The target was a limonene-1,2-epoxide hydrolase domain-containing protein from Alphaproteobacteria, and the sequence used may represent a single domain of it. The site was a largely hydrophobic surface, formed mainly by helices and loops and interspersed with polar and acidic side chains.

Target sequence: MSPQQTVEAFIAHWNACDTDAIMAMCAVDIIYHNIPMDPVVGTAQMRAVVEGFMRDIARCDWQTHAIAASGNTVLTERTDIFQFKDGRTAAIRVMGTFDIGADGRITGWRDYFDSAEFQREFASPNGGA

Starting minibinder, 63 residues: MTQLERVVESMPPEERRQFLELLKKIGFSKKTTNFTEEQKEKIKELAKNHSPGFKFWIIILLV

Backbone model:
């Protein structure tokens, strides 16, 4: 697969909520970096993050608006839509980049997004008070 | 900014207040940057009943 096709397949695994398929595409030493935070290094640590987040998720609808490859780096502009098990929906705009290794596995994933937008979209509306 | 400070800054005010109150209750000192395993378990327990965003940041903070 081309680097672009690899990233398209990876996003499809997220849209299937298929954690095993997601992790199978990752290099063992992957650098998984949500840019507002410090990077998470390695598939064991990344799986813990993905599994923890997925526990609340009923459905993903990650919409890719633009995608382009520059060598083995893939650039995406997305809106990542999540439907939670309690029925709420969140949407976050992301510029995401991916580094593809020689074996075709993802070695780096950097998601650039506005942390204030994340806070608004992924918060409880009123905290139930 | 440390990752802890970024997590705190990213929280809505009520979740921030509850998290900071827990840190004080469990004796966390800003002089250390690492949570003990016991502290991690108490933070994870707090997170169970909070927003998905709070849970996400907490998971990243504790790995």

All structures and binding effects described here were computed by a model, and none was measured.

In the starting complex, binder helix 1 placed Gln3, Arg6 and Val7 along the target loop from Pro36 to Asp38. Binder helix 4 presented Pro52, Phe56, Trp57, Ile59 and Ile60 to a surface that included target Met37, Val49, Phe53, Phe118 and Phe122. Each candidate was made from, and compared with, the working design, meaning the best sequence up to that point.

## Candidate 1: S10L and F54S

Together, S10L and F54S gave a large predicted gain. In binder helix 1, Ser10 had only grazed target Ser115 and Gln119, whereas leucine packed against Ser115. In helix 4, binder Phe54 had lacked a steady partner, and its serine replacement lightly touched target Gln119. Better packing and the removal of an unused aromatic group may both have helped, but their contributions could not be separated. Both mutations entered the working design.

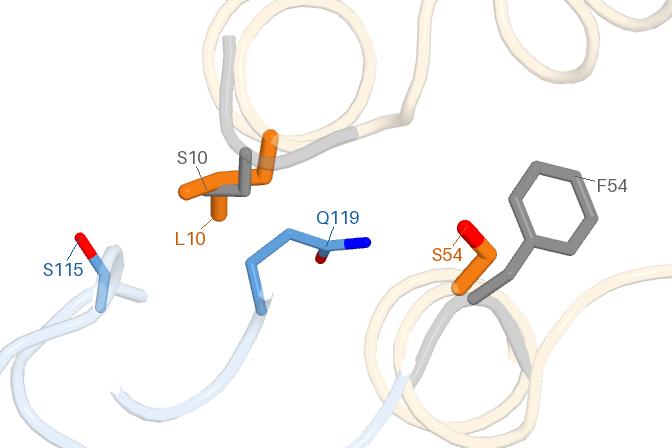
S10L and F54S beside target Ser115 and Gln119, with old side chains in gray, new ones in orange and target residues in blue. Here and below, any dashes link polar atoms that lie close in one sampled model; the description keeps to bonds found in a majority of the models.

## Candidate 2: R6N

Predicted binding was weaker with R6N. Binder Arg6 had formed a salt bridge with target Asp38, hydrogen-bonded to the backbone of Pro36 and rested against Met37. The shorter, neutral asparagine only brushed Pro36, suggesting that this loop suited a long, positive side chain. A new backbone hydrogen bond from binder Val63 to target Gln45 did not compensate, and Arg6 was kept.

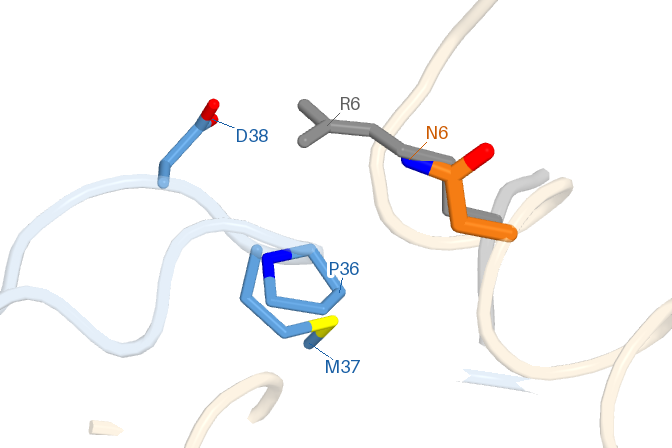
R6N with target Pro36, Met37 and Asp38.

## Candidate 3: R6K and P52M

Combining R6K with P52M produced a large predicted loss. Binder Arg6 had engaged the target's Pro36 to Asp38 loop, and binder Pro52 had lain against target Phe84. The variant could not be placed reliably, so its contacts were unknown. Lysine lacks arginine's branched hydrogen-bonding group, and methionine lacks the rigidity proline gives to the start of a helix. Either could have mattered, and neither was retained.

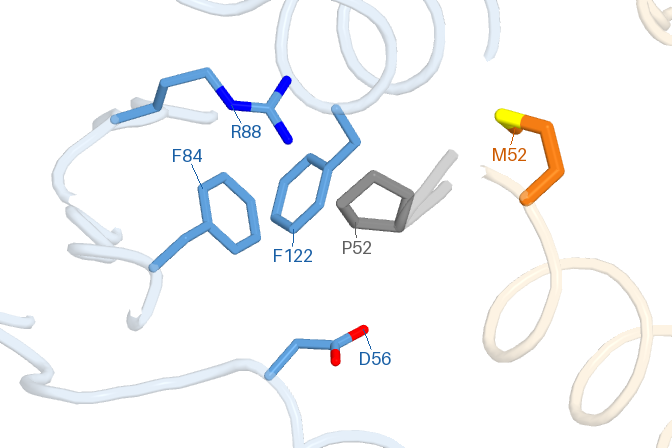
P52M, with the variant laid onto the earlier design's pose, near target Asp56, Phe84, Arg88 and Phe122.

## Candidate 4: H50L

H50L left predicted binding essentially unchanged. Neither histidine nor leucine at this binder loop position, just before helix 4, made a lasting contact with the target. Elsewhere, binder Met11 gained a backbone hydrogen bond to target Gln119, while binder Arg6 lost its bond to the backbone of target Pro36. The working design stayed as it was.

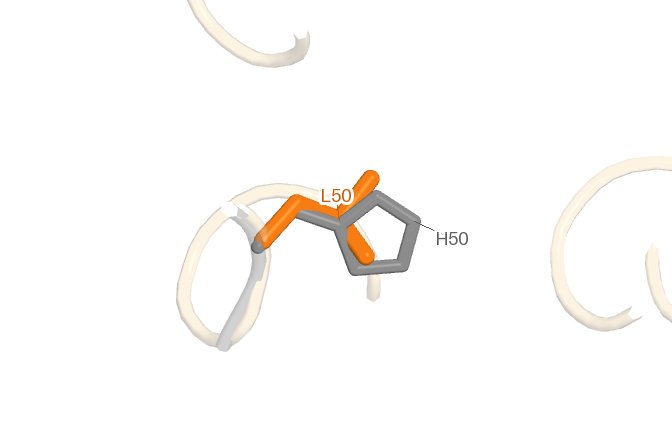
H50L, with no target residue close enough to be drawn.

## Candidate 5: Q3R and K55T

The predicted effect of Q3R with K55T was strongly negative. Binder Gln3 had packed against target Met37 and Asp38 and hydrogen-bonded to the Asp38 backbone, but arginine kept only the packing against Asp38. Binder Lys55 had formed a salt bridge with target Asp56, whereas threonine merely skimmed target Arg55.

Both helices thus gave up a polar interaction, and either loss might explain the result. New hydrogen bonds from binder Met11 to target Gln119 and from binder Ser51 to target Phe122 did not make up the difference. The pair was dropped.

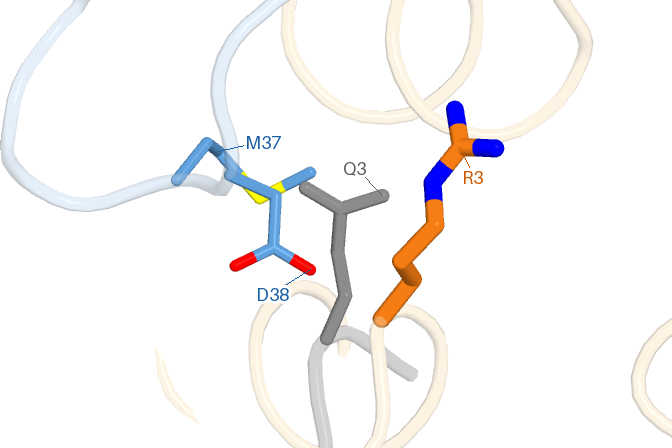
Q3R next to target Met37 and Asp38.

## Candidate 6: I60M

I60M was expected to reduce affinity sharply. Ile60, in binder helix 4, had packed against target Met37 and Val49. With methionine the binder took a different pose, in which the new residue met target Met37, Phe113 and Phe118 and made a backbone hydrogen bond to Gln119. Since both side chains are hydrophobic, the original fit probably depended on isoleucine's compact, branched shape. Ile60 stayed.

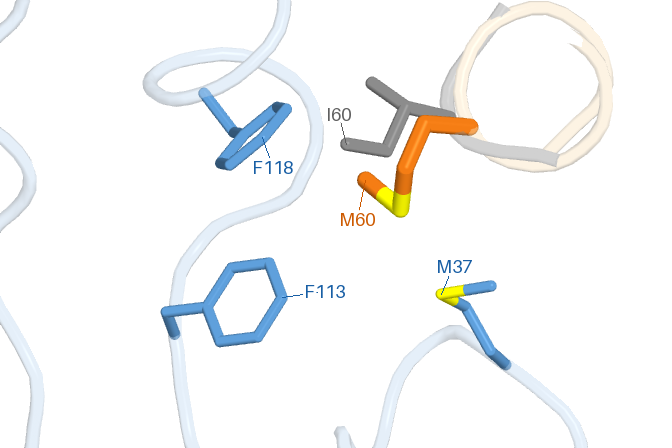
I60M, with the old binder laid onto the new pose, among target Met37, Phe113 and Phe118.

## Candidate 7: V7M and F56S

With V7M and F56S, predicted binding was much weaker. Binder Val7 had sat against target Met37, and binder Phe56 against target Asn34, Val49, Phe53 and Phe118. No dependable arrangement of the new complex emerged. Serine may have left the aromatic patch uncovered, or methionine may have crowded the target loop, but the pairing left the cause open. Both were discarded.

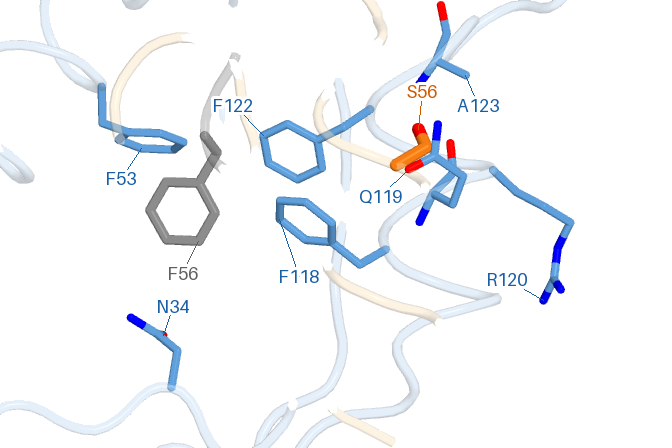
F56S, with the variant laid onto the earlier design's pose, near target residues including Asn34, Phe53, Phe118 and Phe122.

## Candidate 8: S51M

S51M alone caused a large predicted loss. Binder Ser51 had packed against target Ala123 from the loop leading into helix 4, and the methionine variant had no trustworthy placement. Serine often stabilizes the first turn of a helix and fits where space is tight, so the long side chain may have disturbed either the local fold or the approach to the target. Serine was retained.

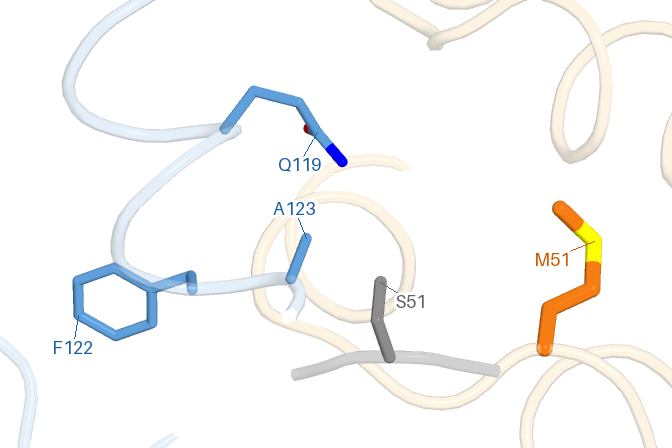
S51M, with the variant laid onto the earlier design's pose, beside target Gln119, Phe122 and Ala123.

## Candidate 9: R6I and F56W

R6I together with F56W had a strongly negative predicted effect. The binder's position became uncertain, leaving only the old contacts to reason from. Isoleucine could not reproduce the salt bridge between binder Arg6 and target Asp38, and tryptophan may have been too bulky for the space binder Phe56 had occupied beside target Phe53 and Phe118. The loss could not be assigned to either mutation, and neither went forward.

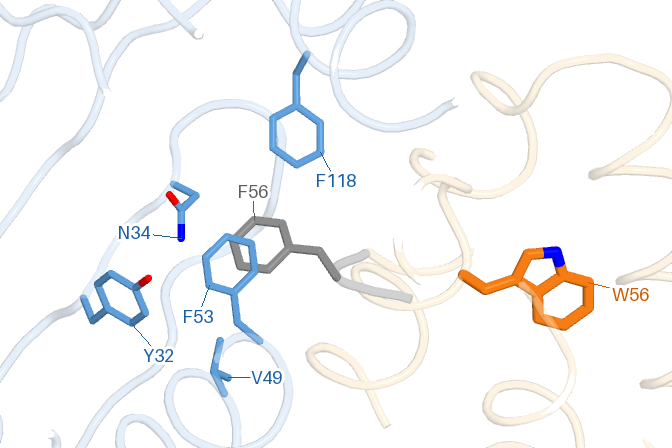
F56W, with the variant laid onto the earlier design's pose, among target Tyr32, Asn34, Val49, Phe53 and Phe118.

## Candidate 10: R6Y

R6Y was expected to reduce affinity. The binder's new tyrosine packed against target Pro36 and Met37 and hydrogen-bonded to Ser115, but arginine's salt bridge to Asp38 and its bond to the Pro36 backbone were gone. Taken with R6N, this suggested that those polar interactions were worth more than aromatic packing on the loop. The working design kept Arg6.

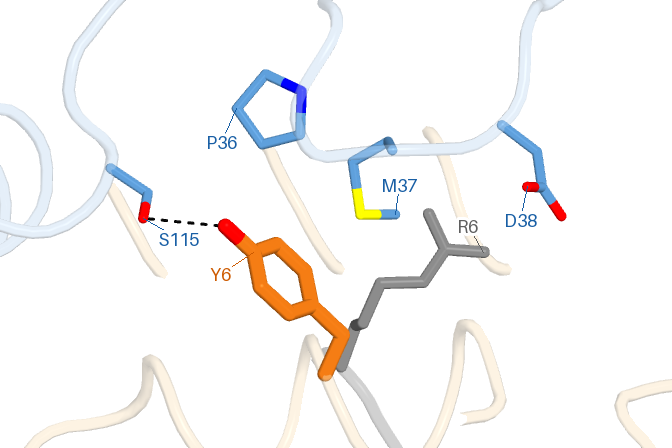
R6Y with target Pro36, Met37, Asp38 and Ser115.

## Candidate 11: L10N and G53Q

L10N and G53Q led to much weaker predicted binding. Binder Leu10 had packed against target Ser115, while asparagine made only glancing contact with Ser115 and Gln119. At binder position 53, glutamine preserved glycine's backbone hydrogen bond with target Phe122 and added packing against Phe118, Gln119, Phe122 and Ala123. However, binder Trp57 lost contact with target Phe113. The missing leucine, a glutamine large enough to shift helix 4, or both could have been responsible. The pair was set aside.

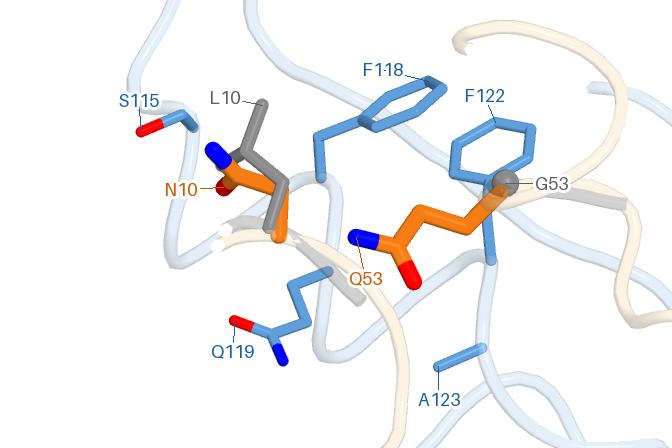
G53Q and L10N with target Ser115, Phe118, Gln119, Phe122 and Ala123.

## Candidate 12: I59V and L61D

Pairing I59V with L61D in binder helix 4 brought a large predicted loss. Binder Ile59 had packed against target Val49 and Gly52, while binder Leu61 had scarcely reached target Met37. The variant's pose was too uncertain to read. Valine removed only a little bulk, whereas aspartate put a charge in a hydrophobic position and might have destabilized the binder, although this candidate alone could not distinguish the two. Neither was adopted.

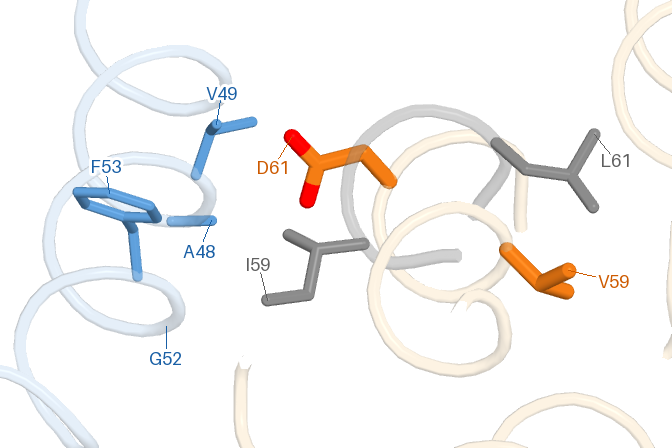
I59V and L61D, with the variant laid onto the earlier design's pose, near target Ala48, Val49, Gly52 and Phe53.

## Candidate 13: H50F

Predicted binding was stronger with H50F. Like histidine, phenylalanine at this binder loop position had no steady partner on the target, so the contacts did not explain the gain. An effect on the loop's own shape was possible, but hydrophobicity alone seemed insufficient, since leucine had made no real difference. H50F joined the working design.

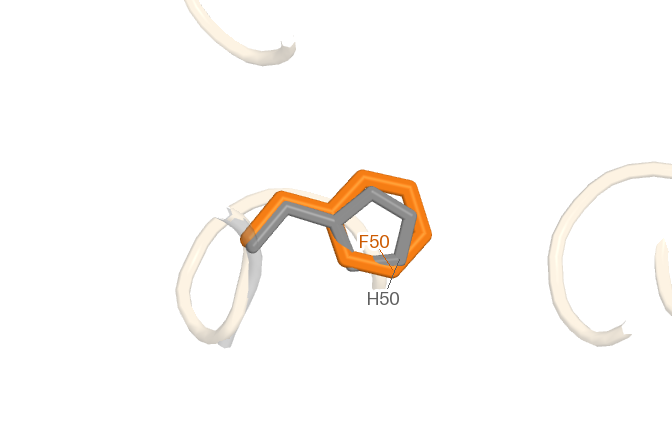
H50F, with no target residue near enough to be shown.

## Candidate 14: V63D

The predicted effect of V63D was strongly negative. Val63, the binder's last residue, had packed against target Val40, Gln45 and Val49. Aspartate stayed against Val40 and Gln45 but lost Val49. A carboxylate is costly to shield from water, which probably made it a poor match for this mostly nonpolar patch. Valine remained in place.

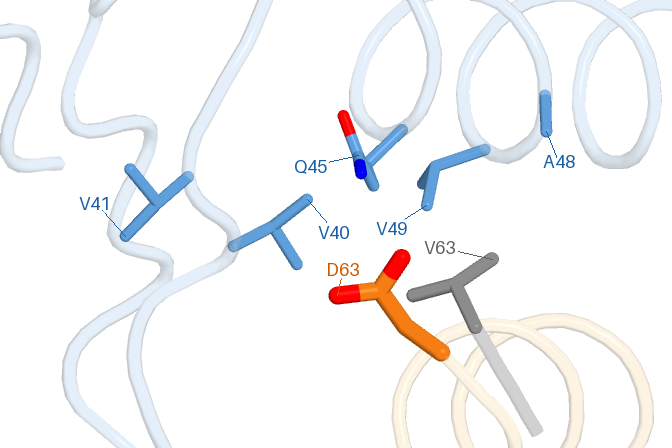
V63D beside target Val40, Val41, Gln45, Ala48 and Val49.

## Candidate 15: F56Q

F56Q had a roughly neutral predicted effect. Binder Phe56 had packed against target Asn34, Val49, Phe53 and Phe118. Glutamine instead hydrogen-bonded to the backbones of target Val49 and Phe53 while lying against Gly52, Phe53 and Phe118. Nearby, binder Trp57 exchanged target Pro36 for Ser115, binder Ile59 lost target Gly52, and binder Val63 lost target Val49. The hydrogen bonds may have offset the lost packing, so an aromatic ring did not appear essential here. With no clear gain, Phe56 was kept.

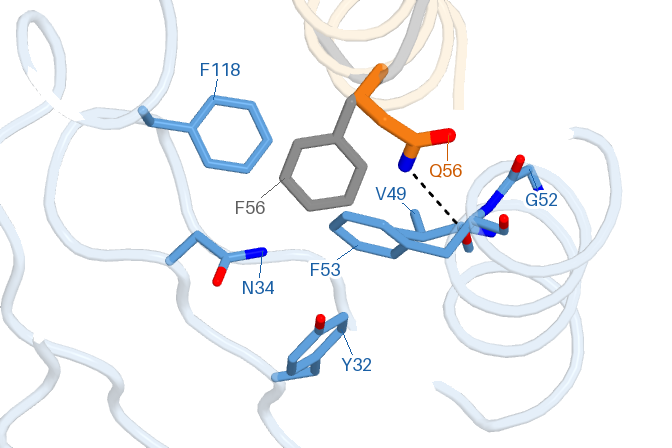
F56Q among target Tyr32, Asn34, Val49, Gly52, Phe53 and Phe118.

## Candidate 16: Q3Y and V63R

Q3Y with V63R was expected to reduce affinity greatly. The binder adopted another pose, in which its residue 3 left target Met37 and Asp38 for Gln119 and Phe122. Its residue 63 left target Val40, Gln45 and Val49 to pack against Pro36 and hydrogen-bond to that residue's backbone. The original residues may have helped set the binder's orientation, although the shift could not be traced to either mutation. Both were rejected.

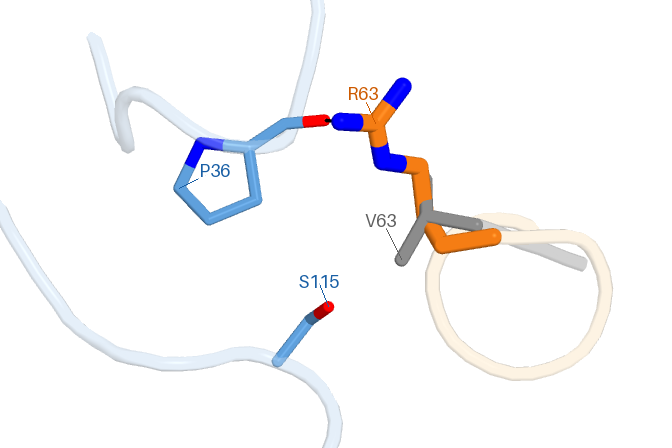
V63R, with the old binder laid onto the new pose, near target Pro36 and Ser115.

## Candidate 17: I59V

On its own, I59V made little difference to predicted binding. The smaller binder side chain kept isoleucine's contact with target Val49 but no longer reached Gly52. This tolerance pointed to L61D as the likelier cause of the loss in candidate 12, although the working design had since acquired H50F. Ile59 was left unchanged.

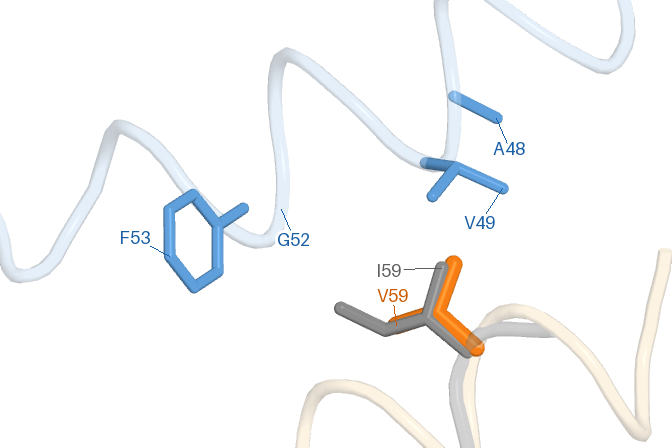
I59V with target Ala48, Val49, Gly52 and Phe53.

## Candidate 18: Q3E and V63P

Q3E and V63P together gave a large predicted loss. At binder position 3, glutamate preserved glutamine's packing against target Met37 and Asp38 and its hydrogen bond to the Asp38 backbone, but brought a negative charge close to that aspartate. Proline at binder position 63 kept target Gln45 but lost Val40 and Val49, and binder Phe56 also lost target Val49. Charge repulsion and poorer hydrophobic packing were both plausible causes. Neither mutation was carried forward.

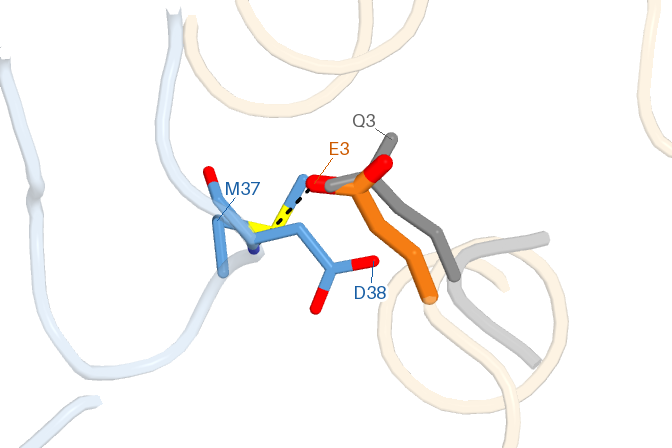
Q3E next to target Met37 and Asp38.

## Candidate 19: G53A

G53A was expected to enhance affinity. Alanine kept the backbone hydrogen bond between binder residue 53 and target Phe122 and added packing against target Phe118, Gln119 and Phe122. Binder Trp57 also gained contact with target Ser115. A methyl group probably filled a small gap, and alanine's preference for helices may have steadied helix 4. Glutamine had reached the same surface, but only alongside L10N, so the size limit here remained uncertain. G53A was adopted.

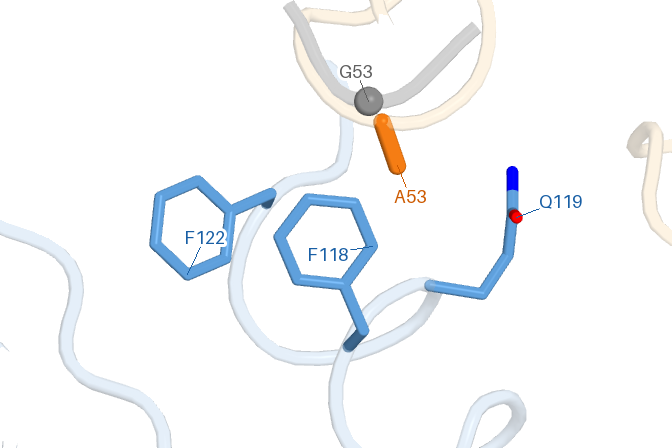
G53A beside target Phe118, Gln119 and Phe122.

## The resulting design and the target's preferences

The best design overall carried S10L, H50F, G53A and F54S. Its predicted binding was much stronger than that of the start, and its interface was modelled with confidence.

Final sequence: MTQLERVVELMPPEERRQFLELLKKIGFSKKTTNFTEEQKEKIKELAKNFSPASKFWIIILLV

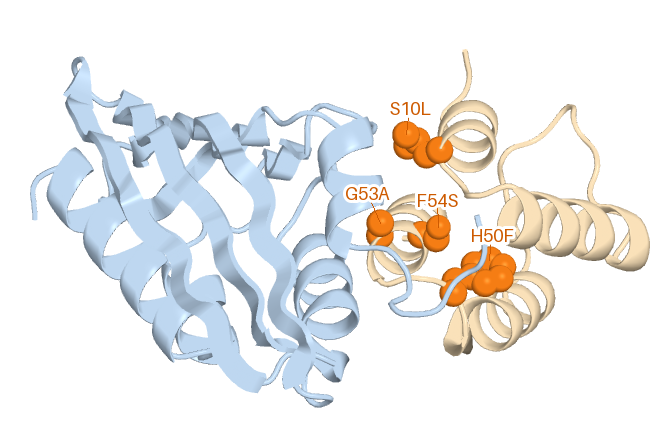
The whole final complex, with the target in pale blue, the binder in pale orange and the side chains that differ from the start as orange spheres.

The predictions favored a closely fitted hydrophobic face on binder helix 4. Binder Pro52 met target Phe84 and Phe122, while binder Trp57, which was never varied, spanned target Met37, Phe113 and Phe118. The preferred binder residues were a small serine at 51, alanine at 53, a branched isoleucine at 60 and a nonpolar valine at the terminal position 63. There was more freedom at 56, which accepted glutamine, and at 59, which accepted valine. Phenylalanine was favored at 50 for reasons the contacts did not reveal.

Around that face, the predictions favored polar partners for the target's acidic residues: binder Arg6 and a neutral Gln3 at target Asp38, and binder Lys55 at target Asp56. Of these, only Arg6 was tested by single mutations. Binder Leu10 and Ser54 were favored as a pair, and in the final model Leu10 packed against target Ser115 while Ser54 hydrogen-bonded to target Gln119.

The predictions argued most directly against methionine at binder positions 51 or 60, aspartate at 63, and asparagine or tyrosine in place of Arg6. Negative charge at binder positions 3 or 61 also looked best avoided, though that evidence came from paired mutations.